Tuning a minibinder against a lipocalin-like protein

The target is a lipocalin-like domain-containing protein from Hyphomicrobiales: MATAEALLGTWKMISWTRELVATGAVTDAMGSDPVGYISYQPDGRMMALVLDRNRVKPVGSAPSPEEKIDLFDSMLAYAAAYTLEDDKVTHHVDAAWNPTWQIDLIRPYTLVGDRLVISGAPGHDPATGEAVIYRMEFRKV

The starting design is a 69-residue minibinder: QPEIPRLDAADVAEYQRLAERLQALQEAGIDLHKDPEGQRVVAGSRALKRKFRAKGYMVFQNGHIMFQQ

Structure prediction before any mutation:
Amino acid sequence: MATAEALLGTWKMISWTRELVATGAVTDAMGSDPVGYISYQPDGRMMALVLDRNRVKPVGSAPSPEEKIDLFDSMLAYAAAYTLEDDKVTHHVDAAWNPTWQIDLIRPYTLVGDRLVISGAPGHDPATGEAVIYRMEFRKV
Amino acid sequence: QPEIPRLDAADVAEYQRLAERLQALQEAGIDLHKDPEGQRVVAGSRALKRKFRAKGYMVFQNGHIMFQQ
């Protein structure tokens, strides 16, 4: 209950990083100044919105097909019910900008004071195949 | 667990270079749609993004490439 109450509110993303497991090297995954919010509510619902800061504005008032793909691929947006365990939060996604994300997202987390860190699923470097860990870091607004 | 297809390392490095260049042009206030280098960077980025998306990757404008899961 204390951890559940501490989680409630709106969180502003301050970093989204990847760590190369073999070396511990850390780089930014969404640029040095990501745009993102995550909120957890007392009704058991959560929402997330994350945008690539460097999204290219469409030429005209309506995006072209290529521009639509760029915009779609430079964001994450979803709503979910959530369940909380000691070391993980599960987002039961039932509404998403990309329907393939309407699944259970199991997220290891740490919460210390006003700092929330959520880890992604285990990942791999796309060129080398080396194991990486993605982490999203937030501060409460 | 399905195997995640690998991307060519030279393609990934080039995409990341283009992403850094894109950021620099935007920070400088350059209209990417009118500037010749901006046009080349956008076109080059799109060509590489198409290659990566064909293998199931989500591709971000800041140069990061993630498998979509």
């Amino acid at each position: 209950m204390a951890t559940a109450e501490a989680l409630l509110g709106t969180w502003k993303m301050i970093s989204w990083t990847r760590e190369l497991v073999a070396t511990g090297a850390v780089t930014d995954a969404m640029g040095s100044d990501p745009v993102g919010y995550i909120s957890y509510q007392p009704d058991g619902r959560m929402m997330a919105l994350v945008l690539d800061r460097n999204r290219v504005k469409p030429v005209g008032s309506a995006p072209s097909p290529e521009e639509k793909i760029d915009l779609f691929d430079s964001m994450l947006a979803y709503a979910a019910a959530y369940t909380l365990e000691d070391d993980k939060v599960t987002h039961h996604v039932d509404a998403a900008w990309n329907p393939t994300w309407q699944i259970d997202l199991i997220r290891p987390y740490t919460l210390v004071g006003d700092r929330l860190v959520i880890s992604g699923a285990p990942g791999h470097d796309p060129a080398t195949g080396e194991a990486v860990i993605y982490r999203m870091e937030f501060r409460k607004v | 667990q399905p195997e995640i297809p690998r991307l060519d390392a030279a393609d990934v490095a080039e995409y990341q270079r283009l992403a850094e260049r894109l950021q620099a042009l935007q920070e400088a206030g350059i209209d990417l749609h009118k500037d010749p280098e901006g046009q080349r960077v956008v076109a080059g980025s799109r060509a590489l993004k198409r290659k990566f998306r064909a293998k199931g990757y989500m591709v971000f404008q800041n140069g990061h490439i993630m498998f979509q899961q």

The site includes an acidic helix carrying target E66, D70 and D73, hydrophobic side chains such as target W16, M30 and Y134, and loops around target D52 and P126. The binder meets it with an N-terminal loop, two helices and a pair of strands.

Every structure and every effect on binding described here comes from computation, with nothing measured in the lab. Each design adds mutations to the template, meaning the best binder so far. Residues belong to the binder unless marked as the target's.

1. What happens when R53V and M58D are made together? Predicted binding stays about the same, so the starting design remains the template. In the second helix, R53 gives up its salt bridge to target D73, and in the first strand, M58 gives up its packing against target W97 and W101. Neither replacement finds a lasting partner. Q69 now touches target I103, but the contacts do not clearly explain why the losses cost so little.

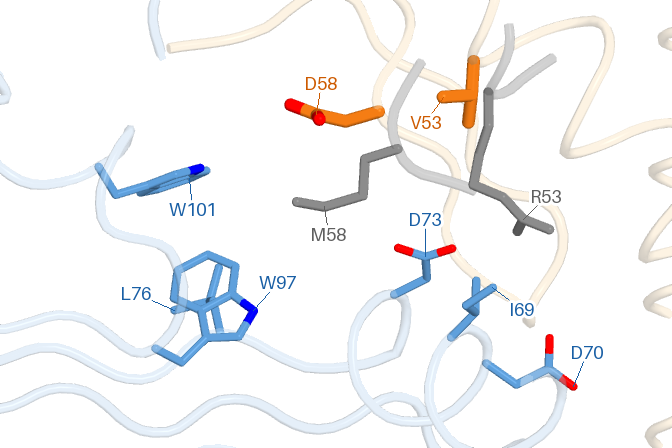
R53V and M58D, with old side chains in gray, new ones in orange, and target residues including D73, W97 and W101 in blue. Here and below, any dashes link polar atoms that lie close in one sampled model; the text follows the consensus of the predictions, so the two can differ.

2. How do R6Q and L7Y fare in the N-terminal loop? They are expected to make little difference and are not kept. R6 hydrogen bonds to the backbone of target T128, whereas glutamine bonds to neighboring A127. Tyrosine preserves both the packing and the backbone hydrogen bond that L7 makes with target P126, so the loop appears to stay anchored.

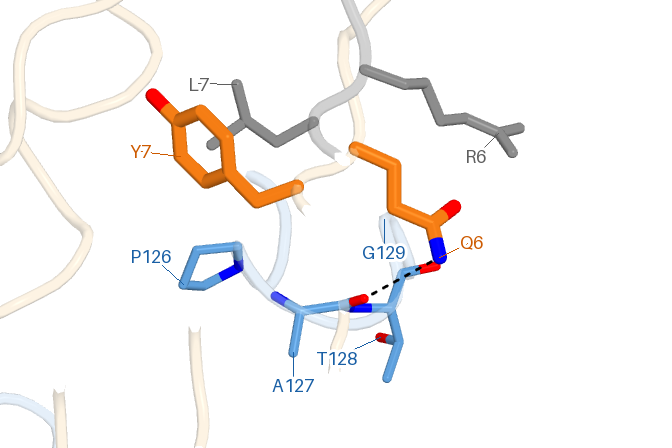
R6Q and L7Y beside target P126, A127, T128 and G129.

3. What if R6Q is paired with H33D? This design is a poorer predicted binder, and its placement on the target is uncertain. In the template, H33 sits in a loop, bonding to the backbone of target K57 and resting against target V59. Since R6Q is tolerated in design 2, suspicion falls on the aspartate, though it is not tested alone.

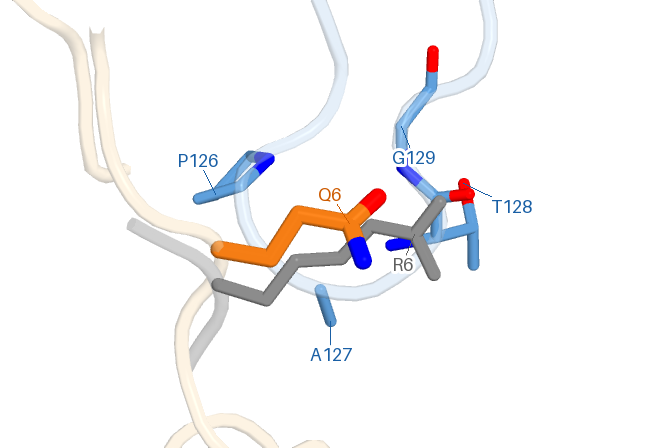
R6Q with the target loop from P126 to G129.

4. Does I4V, near the N terminus, change anything? It is expected neither to help nor to hurt, and the template stands. I4 only grazes target H124, and the smaller valine has no consistent contact, so there is probably little to lose.

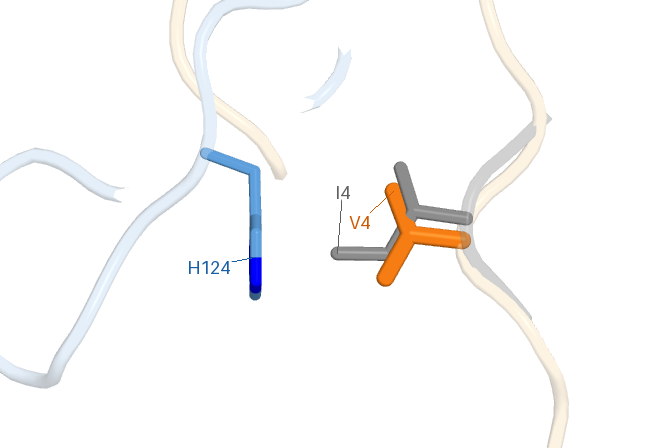
I4V shown with target H124.

5. What does R46G do in the second helix? It gives a better predicted binder, which becomes the template. Glycine loses the salt bridge to target D70 and most of the contact with target E66. However, R53 now pairs with target D70, the V59 backbone bonds to target D73, and Q61 meets target V56. Removing the long side chain may let other residues settle more favorably.

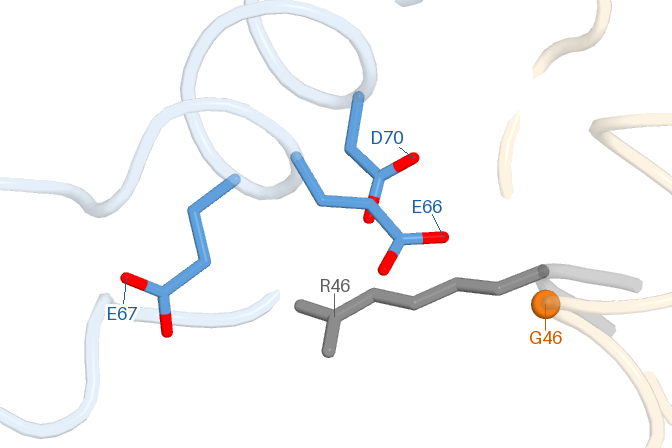
R46G with target E66, E67 and D70.

6. How does the new template respond to Q23I and R53V? Predicted binding is essentially unchanged, and neither is adopted. In the first helix, isoleucine lies against target N54 as glutamine does. Valine still touches target D73 but cannot make arginine's salt bridges to target D70 and D73. New contacts, including a hydrogen bond from Q26 to target N54, may compensate.

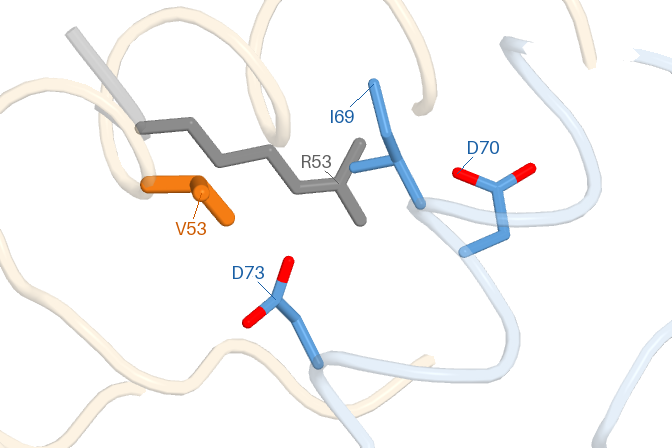
R53V beside target I69, D70 and D73.

7. What about L7E with F60Y? The pair is expected to hurt badly, and no reliable bound structure emerges. In the template, L7 rests on target P126, while F60, in the first strand, lies against target M30 and S74. Adding a charge to one nonpolar contact and a hydroxyl to the other could disturb either, and their effects cannot be separated.

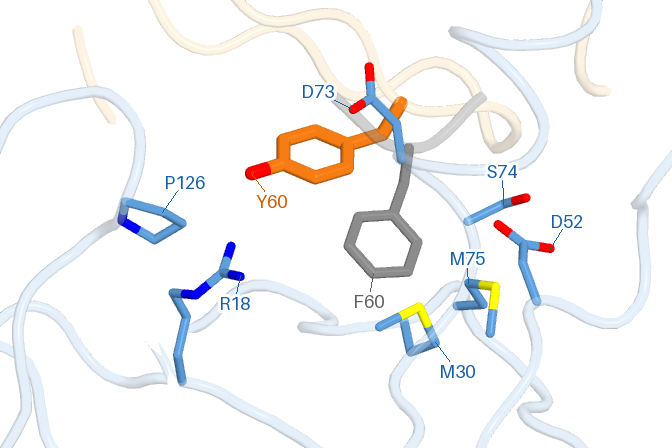
F60Y among target residues including M30, D52 and S74.

8. Where do R6K and R53E lead? They produce a much poorer predicted binder, with no trustworthy position on the target. Lysine keeps the charge of R6 but may miss its bond to target T128. Glutamate puts a negative charge where R53 pairs with target D70 and D73. Repulsion is a plausible cause, given that neutral valine is tolerated there, but neither mutation is isolated.

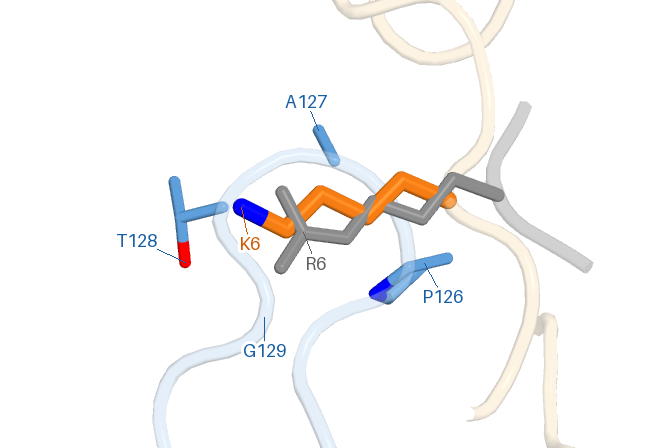
R6K shown with target P126 through G129.

9. What is the effect of Q61T, in the loop between the strands? It is expected to hurt. Threonine keeps the backbone bond to target D52, adds another hydrogen bond to it and touches target N54. It loses glutamine's reach to target V56 and D70, however, and the V59 backbone releases target D73. Those losses apparently outweigh the gains.

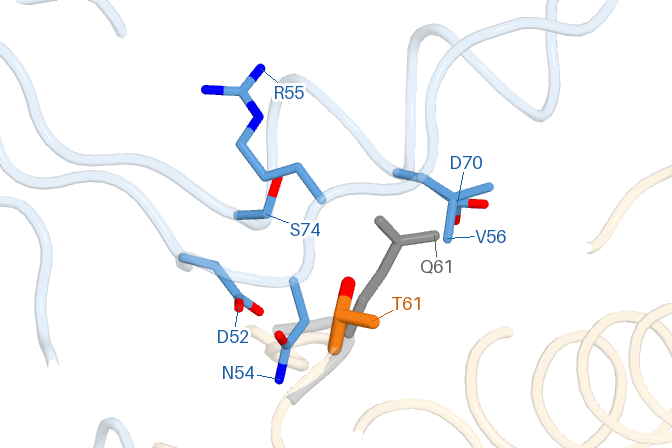
Q61T with target D52, N54, V56 and D70.

10. How do Q23E and M58R perform together? The result is a better predicted binder, and both carry forward. E23 stays against target N54 and forms a salt bridge with the target's own R53. R58 trades methionine's packing on target L76 and W97 for hydrogen bonds to the backbone of target D73 and M75. Arginine's long, hydrogen-donating side chain seems suited to this acidic neighborhood, though either mutation could supply the gain.

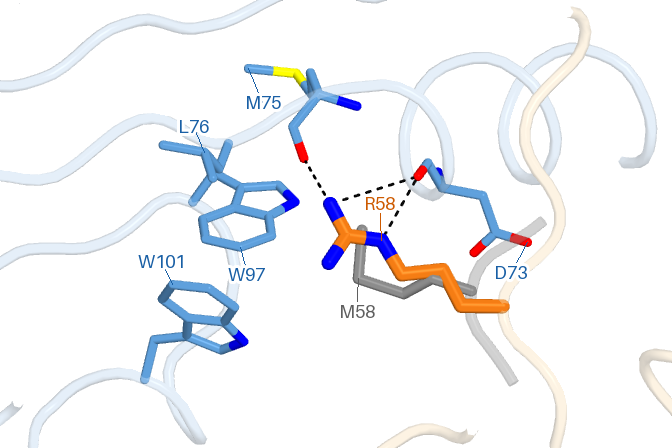
M58R with target D73, M75, L76, W97 and W101.

11. What comes of E20A and H64L? They are expected to help, and both join the template. Position 20, in the first helix, has no persistent target contact before or after. In the second strand, leucine gives up histidine's hydrogen bond to target Y134 and nestles among target W16, M30 and Y134. A nonpolar side chain plausibly fits that patch better, although alanine may also contribute by favoring the helix.

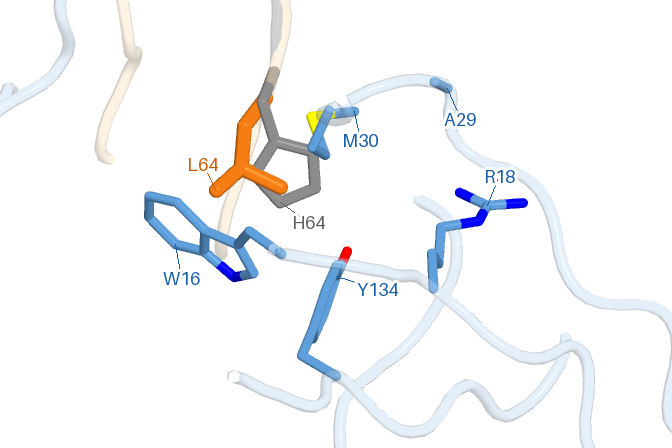
H64L among target W16, A29, M30 and Y134.

12. Do Q16R and N62T make a difference? Together they give a better predicted binder and the next template. Between the strands, threonine retains asparagine's contacts with target D52 while adding a bond to the backbone of target A29 and packing against target M30. In the first helix, Q16 has no regular partner, and R16 lands near target R18, a like charge. Threonine therefore looks the likelier contributor, though it is not tested separately.

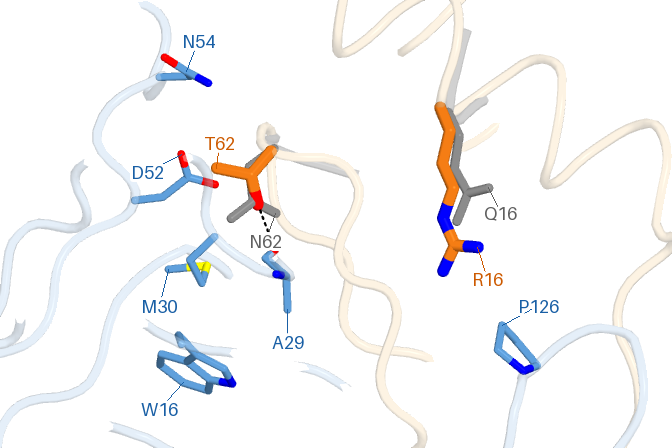
Q16R and N62T with target residues including A29, M30 and D52.

13. What if two arginines shrink, through R6A and R50G? This is expected to hurt. Alanine loses the hydrogen bond to target T128 and only brushes that loop. In the second helix, glycine removes the salt bridge from R50 to target E66. Either loss could matter, as could the flexibility of another glycine in this helix.

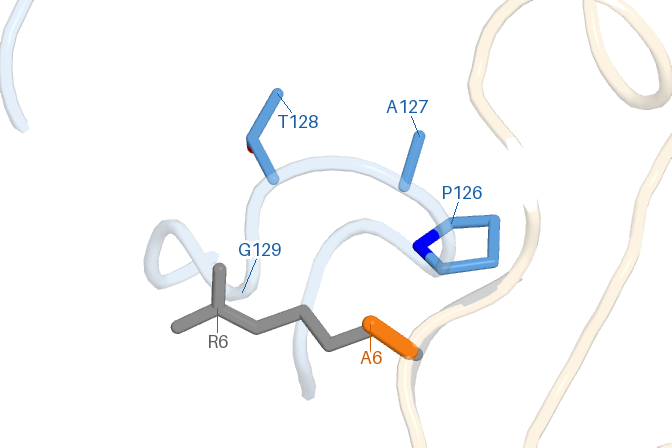
R6A with target P126, A127, T128 and G129.

14. How does R6N combine with L64M? The design is a poorer predicted binder. Methionine touches the same residues as leucine, target W16, A29, M30 and Y134. Asparagine touches target A127 but lacks arginine's contacts with target T128 and G129. That points tentatively to position 6, where asparagine may be too short to bond to the target backbone.

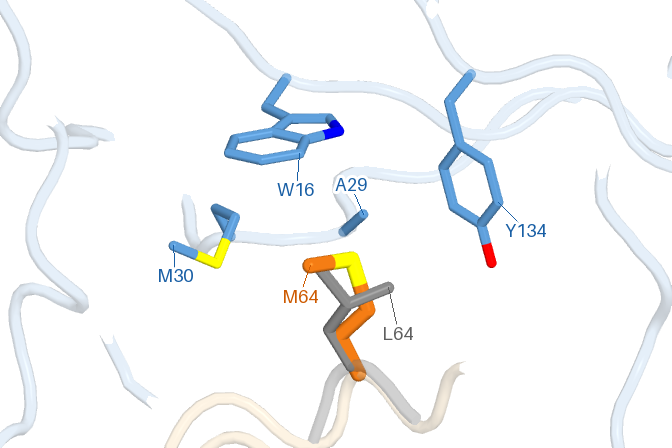
L64M beside target W16, A29, M30 and Y134.

15. What does L7N do on its own? It makes a far poorer predicted binder. Both the packing and the backbone-to-backbone hydrogen bond with target P126 disappear. Leucine and tyrosine each maintain these contacts, suggesting that a bulky side chain with a nonpolar surface holds the backbone in place. The result with L7E in design 7 fits that reading.

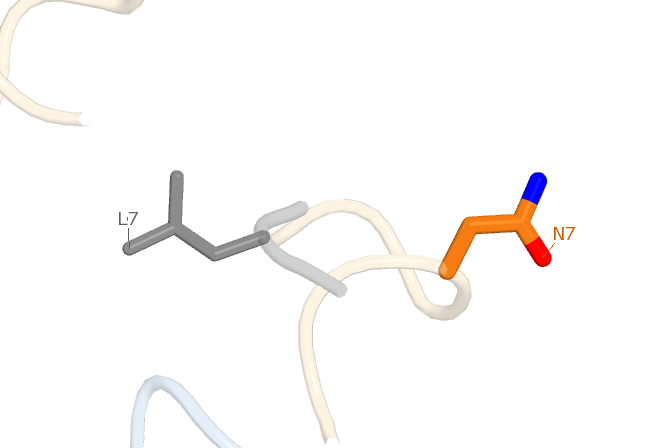
L7N, with the old binder superimposed on the new pose.

16. What follows from E23V and F60H? The combination is expected to hurt. Valine stays against target N54 but cannot hydrogen bond to it. Histidine keeps phenylalanine's packing partners and adds bonds to target D52 and D73, yet Q61 loses its bond to target D52 and T62 its bond to target A29. The new polar contacts may come at the expense of the adjoining loop.

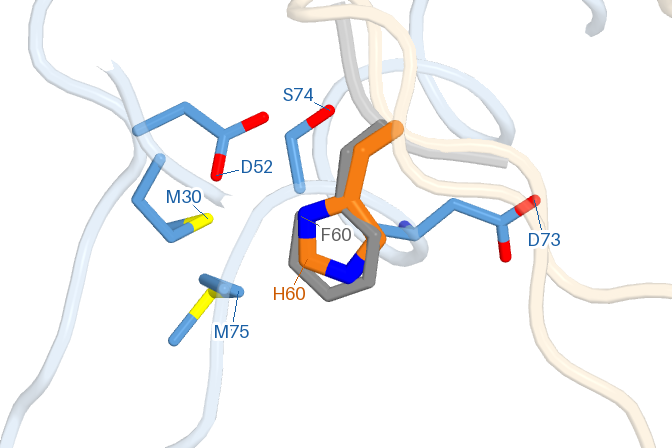
F60H among target M30, D52, D73 and S74.

17. How does Q61N compare with the template? It is about as good a predicted binder, and glutamine stays. Asparagine keeps the backbone bond to target D52 and gains one to target N54, while contact with target V56 and the bond from V59 to target D73 lapse. Q61T loses these too, so they cannot fully explain its poorer showing. Threonine's branched shape, or the different template, may matter.

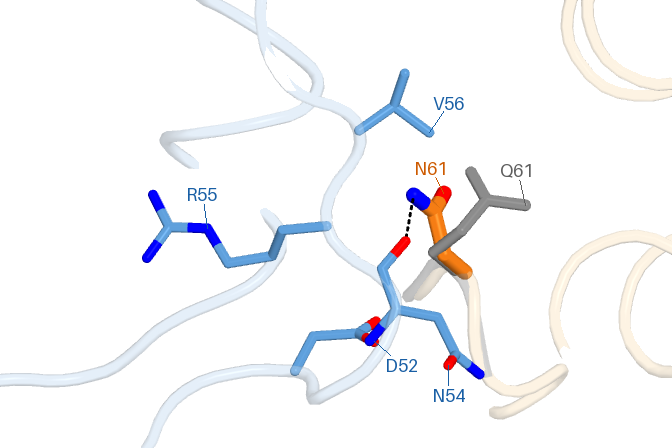
Q61N with target D52, N54, R55 and V56.

18. What do two tyrosines, R50Y and V59Y, bring? They are expected to hurt severely. Y50 loses the salt bridge to target E66, while Y59, in the first strand, presses against target D73 and S74. The binder shifts, separating R53 from target D70 and breaking the bond from R58 to target D73. Extra bulk at position 59 may force the move, though the two mutations are not tested apart.

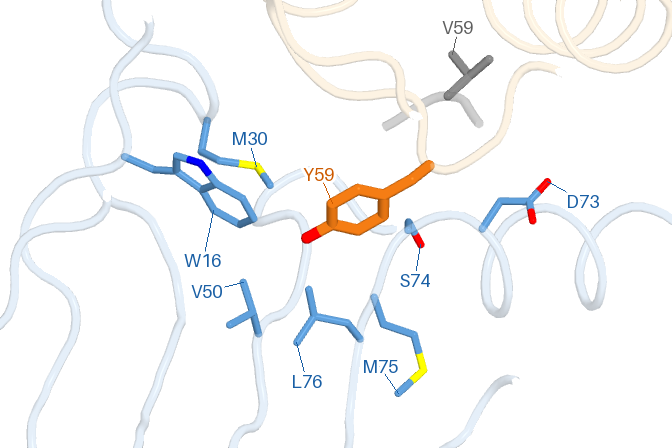
V59Y with target residues including D73, S74, M75 and L76.

19. What does A9K do in the first helix? It leaves predicted binding about level and is not kept. Alanine just skims target A127, and lysine makes fuller contact, but this extra touch appears to add little.

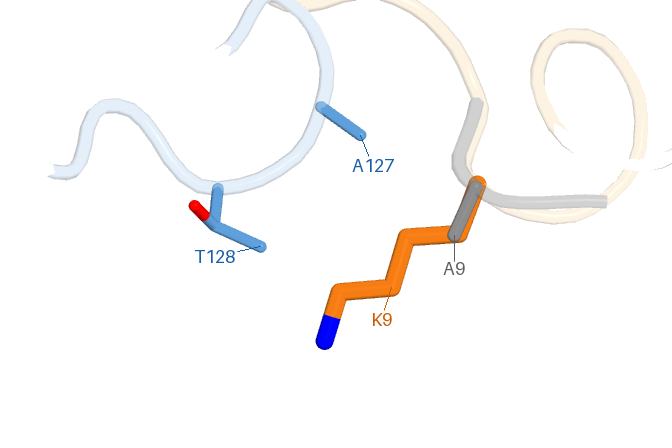
A9K beside target A127 and T128.

The best overall is design 12, a far better predicted binder than the start, with a confidently modelled interface. It carries Q16R, E20A, Q23E, R46G, M58R, N62T and H64L: QPEIPRLDAADVAEYRRLAARLEALQEAGIDLHKDPEGQRVVAGSGALKRKFRAKGYRVFQTGLIMFQQ

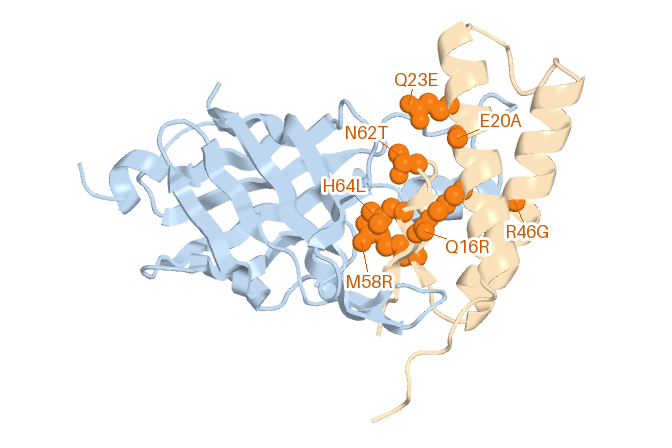
The final complex, with the target in pale blue, the binder in pale orange and side chains that differ from the start as orange spheres.

So what does this target want? At the loop around target P126, the predictions favor a bulky, largely nonpolar residue at binder position 7 and a long hydrogen bond donor at position 6. Along the acidic helix they favor positive partners, with K49, R50 and R53 forming salt bridges and R58 bonding to the nearby target backbone. More charge is not always better: glycine beats arginine at position 46, and valine is tolerated at 53.

In the strands and their connecting loop, the favored arrangement has a compact V59, nonpolar F60 and L64 around target M30, glutamine or asparagine at 61, and T62 linking target A29 and D52. E23 supplies a polar partner for target N54. Several of these preferences come from paired mutations, so they are less certain individually.

The predictions argue most directly against asparagine at 7 and threonine at 61. Paired mutations also caution against acids at 7, 33 and 53, short side chains at 6, losing the arginine at 50, a large ring at 59 and polar rings at 60.